# A nanobody interface on a cyanobacterial DUF1830 protein

A tyrosine, two places along a β-strand from an arginine, marked the site examined here on a DUF1830 domain-containing protein from Cyanophyceae. The binder was a nanobody (VHH), and both chains were numbered sequentially rather than by an antibody scheme. All structures and outcomes were computed predictions, and none came from an experiment.

Target sequence: MMQTSSPTLAAQPAKTELFYYRNVTSQIQIVRVDQSISKRFEKVIFPGEQILFYSTLESSFDVYTPTSTGLTLAVRVPCAQLRVLVNA

Starting nanobody: QVQLQESGGGLVQAGGSLRLSCAASGRIESILYSGWYRQAPGKERELVATITSDGTTNYADSVRGRFTIARDNAKNTVYLQMNSLNPEDTAVYYCNAVIIPRGGIPATLYWGQGTQVTVSS

Computed backbone of the complex, before any changes:
């Protein structure tokens, strides 16, 4: 049921933090992370699918949905809102 | 609450094998990711191996072909099988995991306390 896409988690780049996102909608989403100090990425996230990724608190996580004419930006989320908590 | 505990470390002769376990305890909804790391004296902690909930694995070049990471979801345990050990593998080995606890708690990264592996010649 749930799937995790995480081949980019082999090593944590310096000065990054870990973030988590799940597509809780019934639609396919395309996600892009801009202003990341890690490698720029874009991924397709199917309904119910989730990803773990490294980025910075200053980066944004952009969620697009497909339309008949291309991709439409549905929401821009500050990565700070997606932060995986760290147990003290 | 949720905790990780490593076990299986110890002293082993070069060429030998050890199997480390990382057991997650507590109220767990799912384990999204787990990894093994190691730190030798005077060195930075380095990634050894990772496994995600879909079974995808990744290994550091220095251990590829000798170490195998696997998970047992029924036991909430991740294993590191270490074969063909050499003295350069001597380190404290740590596991971590990204876990969704039960009860509405967000995904959280947990670390274990570490287990010593010493490989003698």
């Amino acid at each position: 049921m749930m799937q995790t896409s995480s081949p980019t988690l082999a090593a944590q780049p310096a000065k990054t933090e870990l973030f988590y996102y799940r597509n809780v909608t019934s639609q396919i989403q395309i996600v892009r992370v801009d202003q990341s100090i890690s490698k720029r990425f874009e991924k397709v996230i199917f309904p119910g699918e989730q990803i773990l990724f490294y980025s910075t608190l200053e980066s944004s996580f952009d969620v697009y949905t497909p339309t008949s004419t291309g991709l439409t930006l549905a929401v821009r989320v500050p990565c700070a809102q997606l932060r995986v908590l760290v147990n003290a | 609450q949720v905790q990780l505990q490593e076990s299986g470390g110890g002293l082993v002769q070069a060429g030998g094998s050890l199997r480390l376990s990382c057991a997650a305890s507590g109220r767990i909804e799912s384990i999204l990711y787990s990894g093994w790391y190691r730190q030798a004296p005077g060195k930075e902690r380095e990634l050894v191996a990772t496994i995600t909930s879909d079974g995808t694995t990744n290994y550091a070049d220095s251990v590829r072909g000798r170490f195998t990471i696997a998970r047992d979801n029924a036991k909430n345990t991740v294993y590191l099988q270490m074969n063909s050990l050499n003295p350069e593998d001597t380190a404290v080995y740590y596991c971590n995991a990204v876990i969704i606890p039960r009860g509405g708690i967000p995904a959280t990264l947990y670390w274990g306390q570490g287990t010593q592996v010493t490989v003698s010649s």

Every edit was made in the binder, on the best design so far.

## The CDR1 and CDR3 loops

In trial 1, tryptophan in place of Thr108 in CDR3 was predicted to diminish binding. Neither the starting design nor this variant could be placed reliably on the target, so no contact explained the cost of the larger side chain.

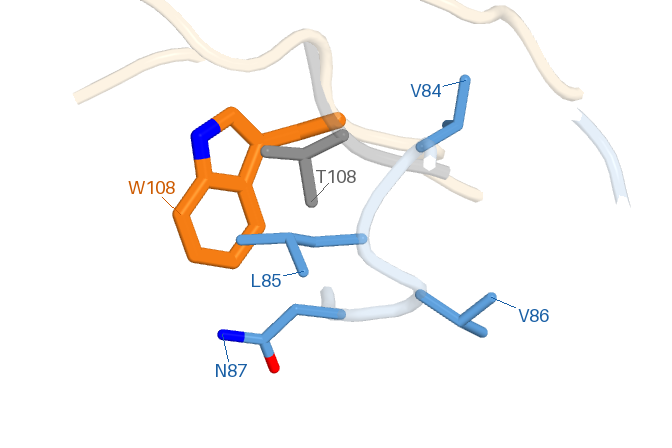
Tryptophan (orange) in place of Thr108 (gray), with target residues Val84 to Asn87 (blue). Only one of the repeated predictions is pictured each time, with dashes for its possible hydrogen bonds; the text follows the consensus of the predictions, so the two can differ.

Trial 2 put glycine in place of Ser30 and phenylalanine in place of Ile31, a CDR1 pair predicted to diminish binding. One edit added flexibility and the other aromatic bulk, but the pose remained uncertain and their effects could not be separated.

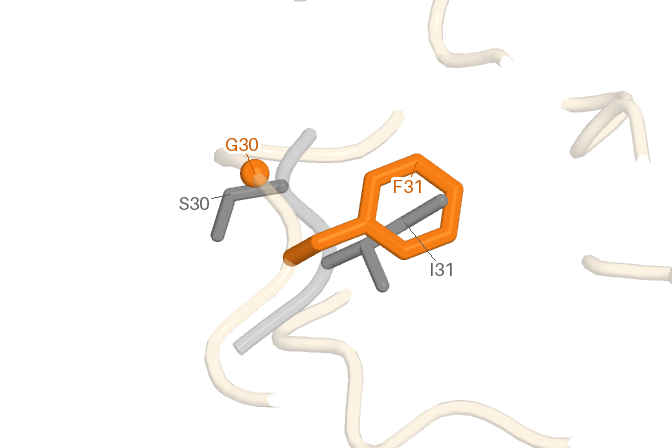
Glycine in place of Ser30 and phenylalanine in place of Ile31, with no target residue near enough to draw.

Methionine in place of Leu32 in CDR1, with isoleucine in place of Pro106 in CDR3, diminished predicted binding in trial 3. Both positions stayed nonpolar, and no dependable pose emerged to account for the loss.

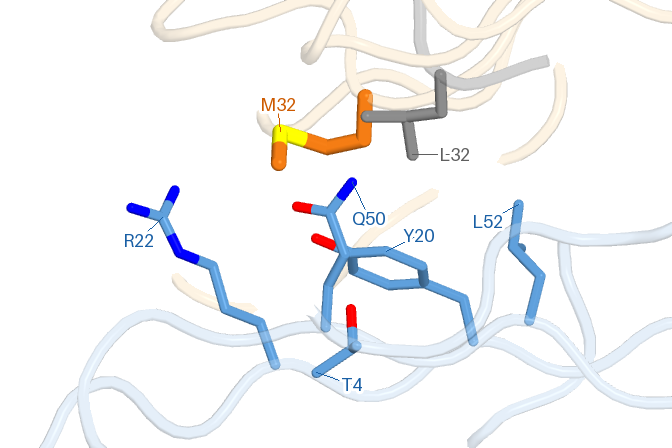
Methionine in place of Leu32, near target Tyr20, Arg22, Gln50 and Leu52.

In trial 4, isoleucine in place of Leu109 in CDR3 left predicted binding essentially unchanged. The edit merely moved a side-chain branch, and the binder's placement stayed unresolved.

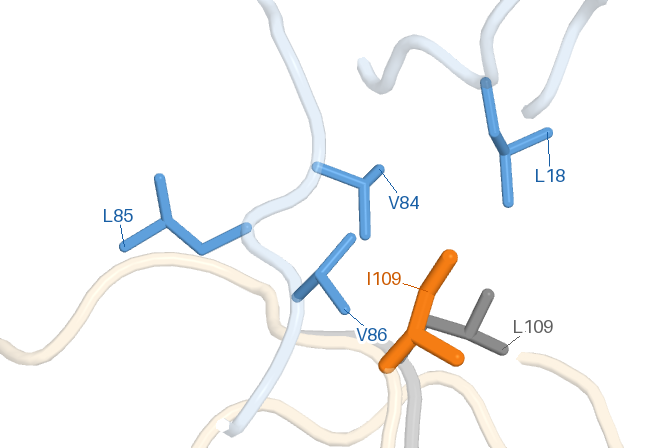
Isoleucine in place of Leu109, near target Leu18 and Val84 to Val86.

Phenylalanine in place of Leu109, in trial 5, was predicted to diminish binding. The ring may have been too bulky, although there were no trustworthy contacts to confirm this.

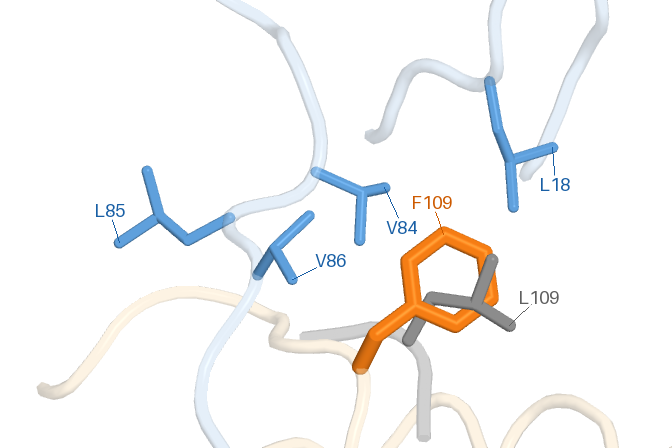
Phenylalanine in place of Leu109, near target Leu18 and Val84 to Val86.

Trial 6, with glycine in place of Ala107 in CDR3, diminished modelled binding. The loop lost a methyl group, but an uncertain pose again left the cause open. The starting nanobody remained the best design so far.

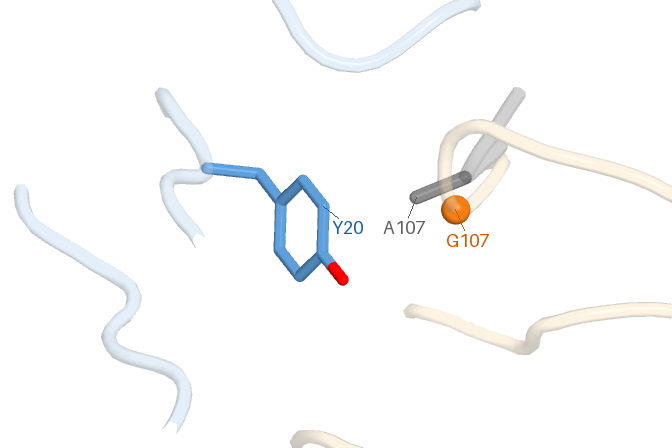
Glycine in place of Ala107, beside target Tyr20.

Trial 7 combined lysine in place of Tyr33 in CDR1 with arginine in place of Pro106 in CDR3, and was predicted to boost binding. The binder now adopted a credible pose, with Lys33 resting against target Leu52. Arg106 lay against target Leu85 and hydrogen-bonded to the backbone of Gln81 and Arg83, near the end of a helix, where free carbonyls often suit arginine. This trial could not divide the credit, and both edits were carried forward.

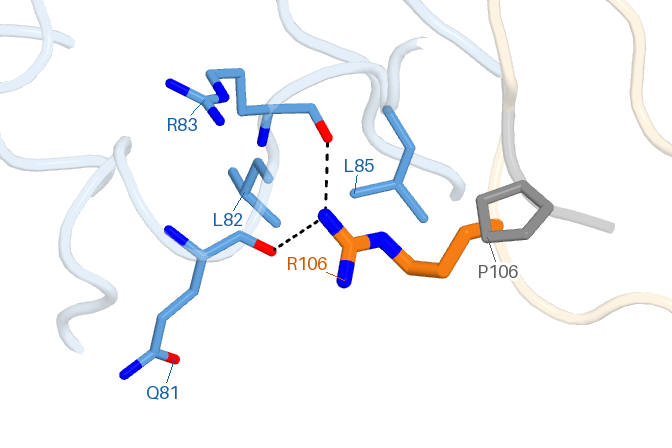
Arginine in place of Pro106, with target Gln81, Leu82, Arg83 and Leu85.

## CDR3 at the target's C-terminal tail and Tyr20

In trial 8, tryptophan in place of Thr108 was predicted to boost binding and was kept. Threonine had touched Leu85 and Asn87 in the target's tail, and the broad indole reached Val86 as well. The same edit had been unfavorable in trial 1, suggesting that the extra surface helped only once CDR3 was positioned to use it.

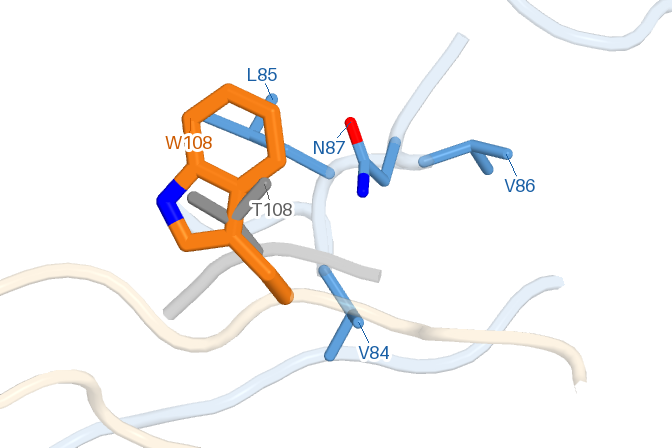
Tryptophan in place of Thr108, along target Val84 to Asn87.

Leucine in place of Ile100 in CDR3 boosted predicted binding in trial 9 and was retained. Both isomers leaned on target Tyr20, but CDR1 gained a salt bridge from Glu29 to target Arg22 and a hydrogen bond from Ser30 to target Gln50. Moving the branch away from the backbone may have let the neighboring loop settle closer.

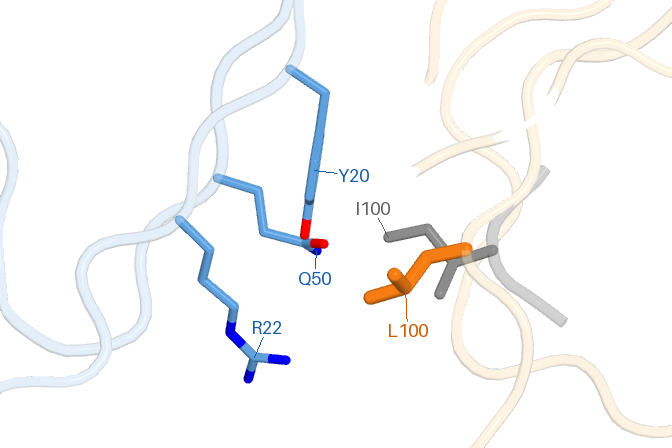
Leucine in place of Ile100, with target Tyr20, Arg22 and Gln50.

Trial 10 put serine in place of Ala107 and was predicted to diminish binding sharply. Alanine had nestled against target Tyr20 while its backbone hydrogen-bonded to that of target Leu85. With serine the pose became unreliable, perhaps because a hydroxyl fitted poorly in this snug, nonpolar spot.

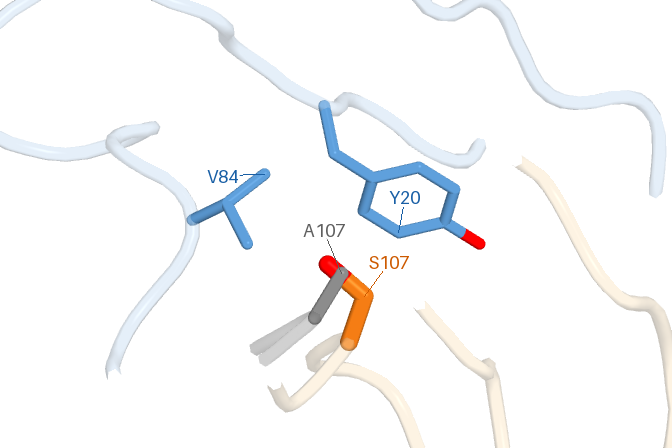
Serine in place of Ala107, near target Tyr20 and Val84.

With glycine in place of Ala107, in trial 11, predicted binding was greatly diminished. The backbone hydrogen bond to target Leu85 survived, but the contact with Tyr20 disappeared. Alanine was kept, its methyl probably serving both to meet the ring and to restrain the loop.

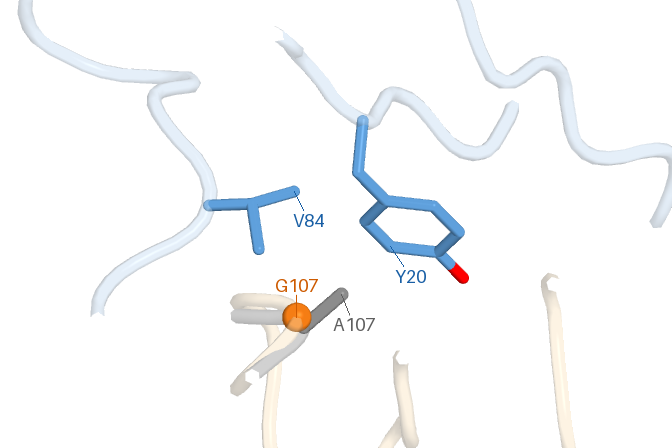
Glycine in place of Ala107, near target Tyr20 and Val84.

## The strand face at Tyr54, Gln50 and Tyr20

Phenylalanine in place of Lys33, in trial 12, was predicted to diminish binding substantially. Lys33 had by then formed a hydrogen bond to target Tyr54, which phenylalanine could not supply, and the ring lay against target Leu52 instead. Binder Ser30 also lost its bond to target Gln50, and binder Arg106 came near the like charge of target Arg83, suggesting a wider disturbance.

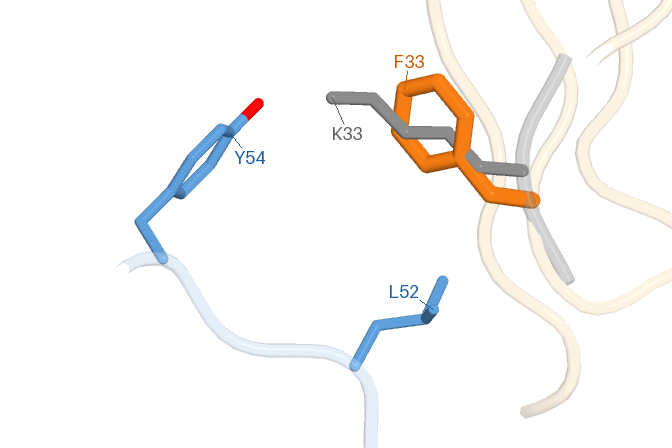
Phenylalanine in place of Lys33, with target Leu52 and Tyr54.

In trial 13, alanine in place of Ser30 diminished computed binding. Serine had hydrogen-bonded to target Gln50, whereas alanine made no lasting contact, so the missing hydroxyl was the likely cause.

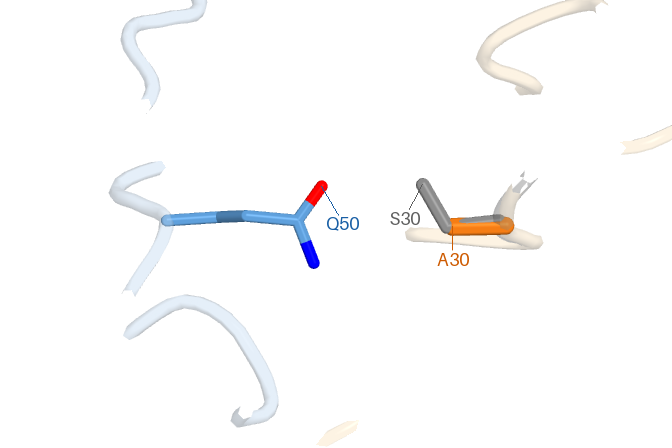
Alanine in place of Ser30 near target Gln50, with the earlier binder laid onto the new pose.

Tyrosine in place of Ile105 in CDR3 made no appreciable difference to predicted binding in trial 14. Either side chain only grazed target Tyr20, which probably explained the tolerance. The design from trial 9 remained the best design so far.

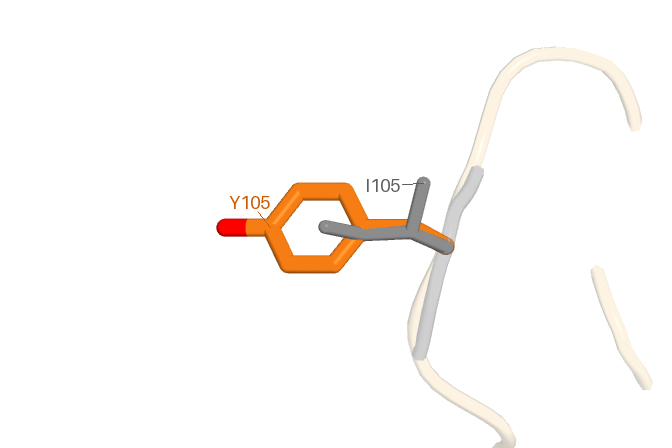
Tyrosine in place of Ile105, with no target residue near enough to draw.

## Arg22, the tail backbone and Tyr54

Trial 15 paired aspartate in place of Glu29 in CDR1 with isoleucine in place of Leu109 in CDR3, and was predicted to boost binding. The shorter acid kept the salt bridge to target Arg22. Ile109 preserved the backbone hydrogen bonds to target Leu85 and Asn87 and added packing against Val84 and Val86, consistent with the preference of β-branched residues for extended strands. Meanwhile, binder Val98 parted from target Val84, and binder Arg106 from target Gln81 and Leu85. Both edits were carried forward, though neither was tested alone in this background.

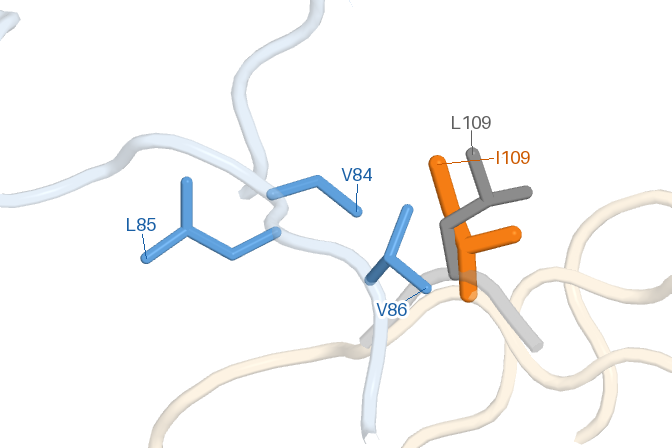
Isoleucine in place of Leu109, against target Val84, Leu85 and Val86.

Arginine in place of Asp29 and lysine in place of Leu100, in trial 16, were together predicted to diminish binding severely. The old residues had paired with target Arg22 and rested on target Tyr20, respectively, and the variant had no dependable pose. Repulsion from Arg22, a charge in a nonpolar contact, or both could have been responsible.

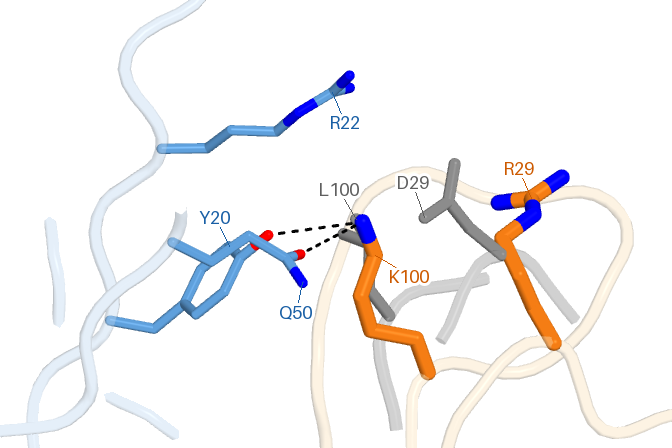
Arginine in place of Asp29 and lysine in place of Leu100, with target Tyr20, Arg22 and Gln50.

In trial 17, proline in place of Ile109 strongly diminished predicted binding. Isoleucine had held the target's tail through both side chain and backbone, and without it the binder could not be placed with confidence. Proline lacks an amide hydrogen and probably broke the strand-like pairing with target Leu85 and Asn87.

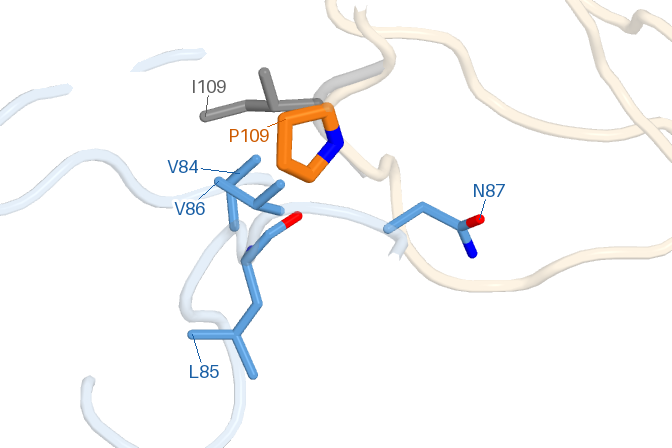
Proline in place of Ile109 beside target Val84 to Asn87, with the variant laid onto the earlier design's pose.

Trial 18, with threonine in place of Asp29, was predicted to diminish binding. The salt bridge to target Arg22 gave way to a glancing contact, suggesting that a neutral polar group could not stand in for the negative charge.

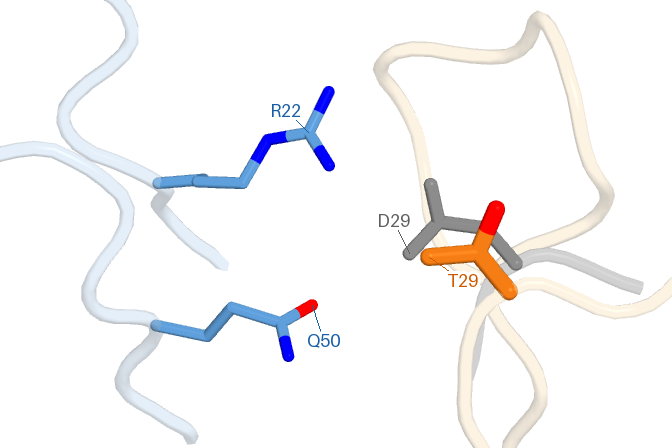
Threonine in place of Asp29, with target Arg22 and Gln50.

Tyrosine in place of Lys33, a return to the starting residue, diminished modelled binding in trial 19. The hydrogen bond to target Tyr54 was exchanged for contact with target Leu9. This single reversion supported a contribution from lysine itself, plausibly through the bond that both aromatic replacements lost.

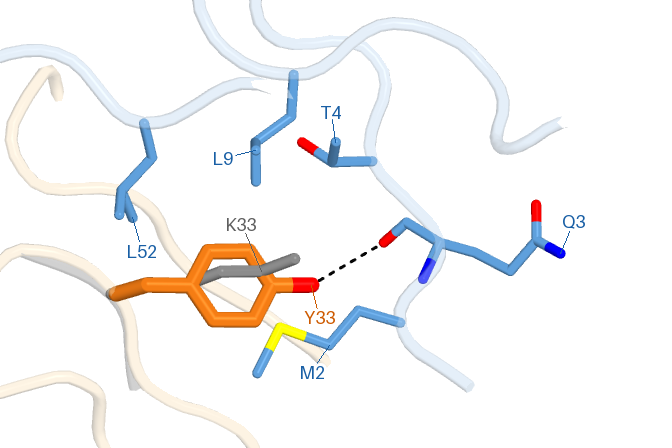
Tyrosine in place of Lys33 near target Met2 to Thr4, Leu9 and Leu52, with the earlier binder laid onto the new pose.

## The whole interface

The design from trial 15 was the best overall, differing from the start by Asp29, Lys33, Leu100, Arg106, Trp108 and Ile109. Together these edits were predicted to boost binding greatly, although the interface was modelled with only moderate confidence.

Final nanobody: QVQLQESGGGLVQAGGSLRLSCAASGRIDSILKSGWYRQAPGKERELVATITSDGTTNYADSVRGRFTIARDNAKNTVYLQMNSLNPEDTAVYYCNAVILPRGGIRAWIYWGQGTQVTVSS

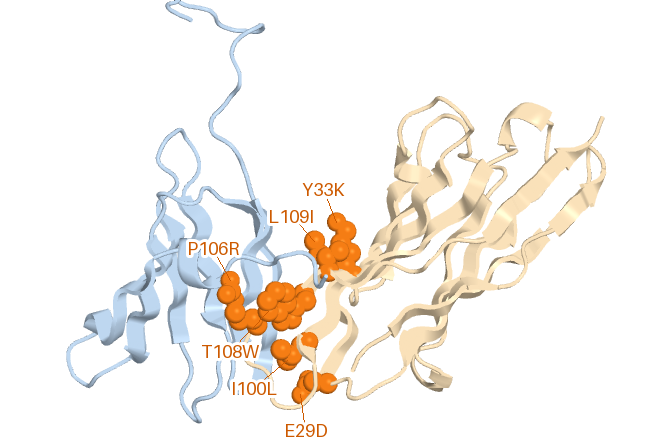
The final complex, with the target in pale blue, the binder in pale orange and the side chains that differ from the start as orange spheres.

The predictions favored a CDR3 that ran alongside the target's tail. This called for an aliphatic residue at binder position 109, with its backbone free to pair with target Leu85 and Asn87, and a large aromatic at 108 once the pose was established. Binder Arg106 bonded to the backbone of target Arg83, though its contribution was never isolated. Around target Tyr20 and Leu52, the favored binder surface was nonpolar, with a small alanine at 107 and leucine at 100, joined by Leu32 and Val98.

In CDR1, the predictions favored an acid at 29 for target Arg22, serine at 30 for target Gln50 and lysine at 33 for target Tyr54. They weighed against proline at 109, serine or glycine at 107, phenylalanine or tyrosine at 33, removal of the acid at 29 or the hydroxyl at 30, and positive charges introduced together at 29 and 100.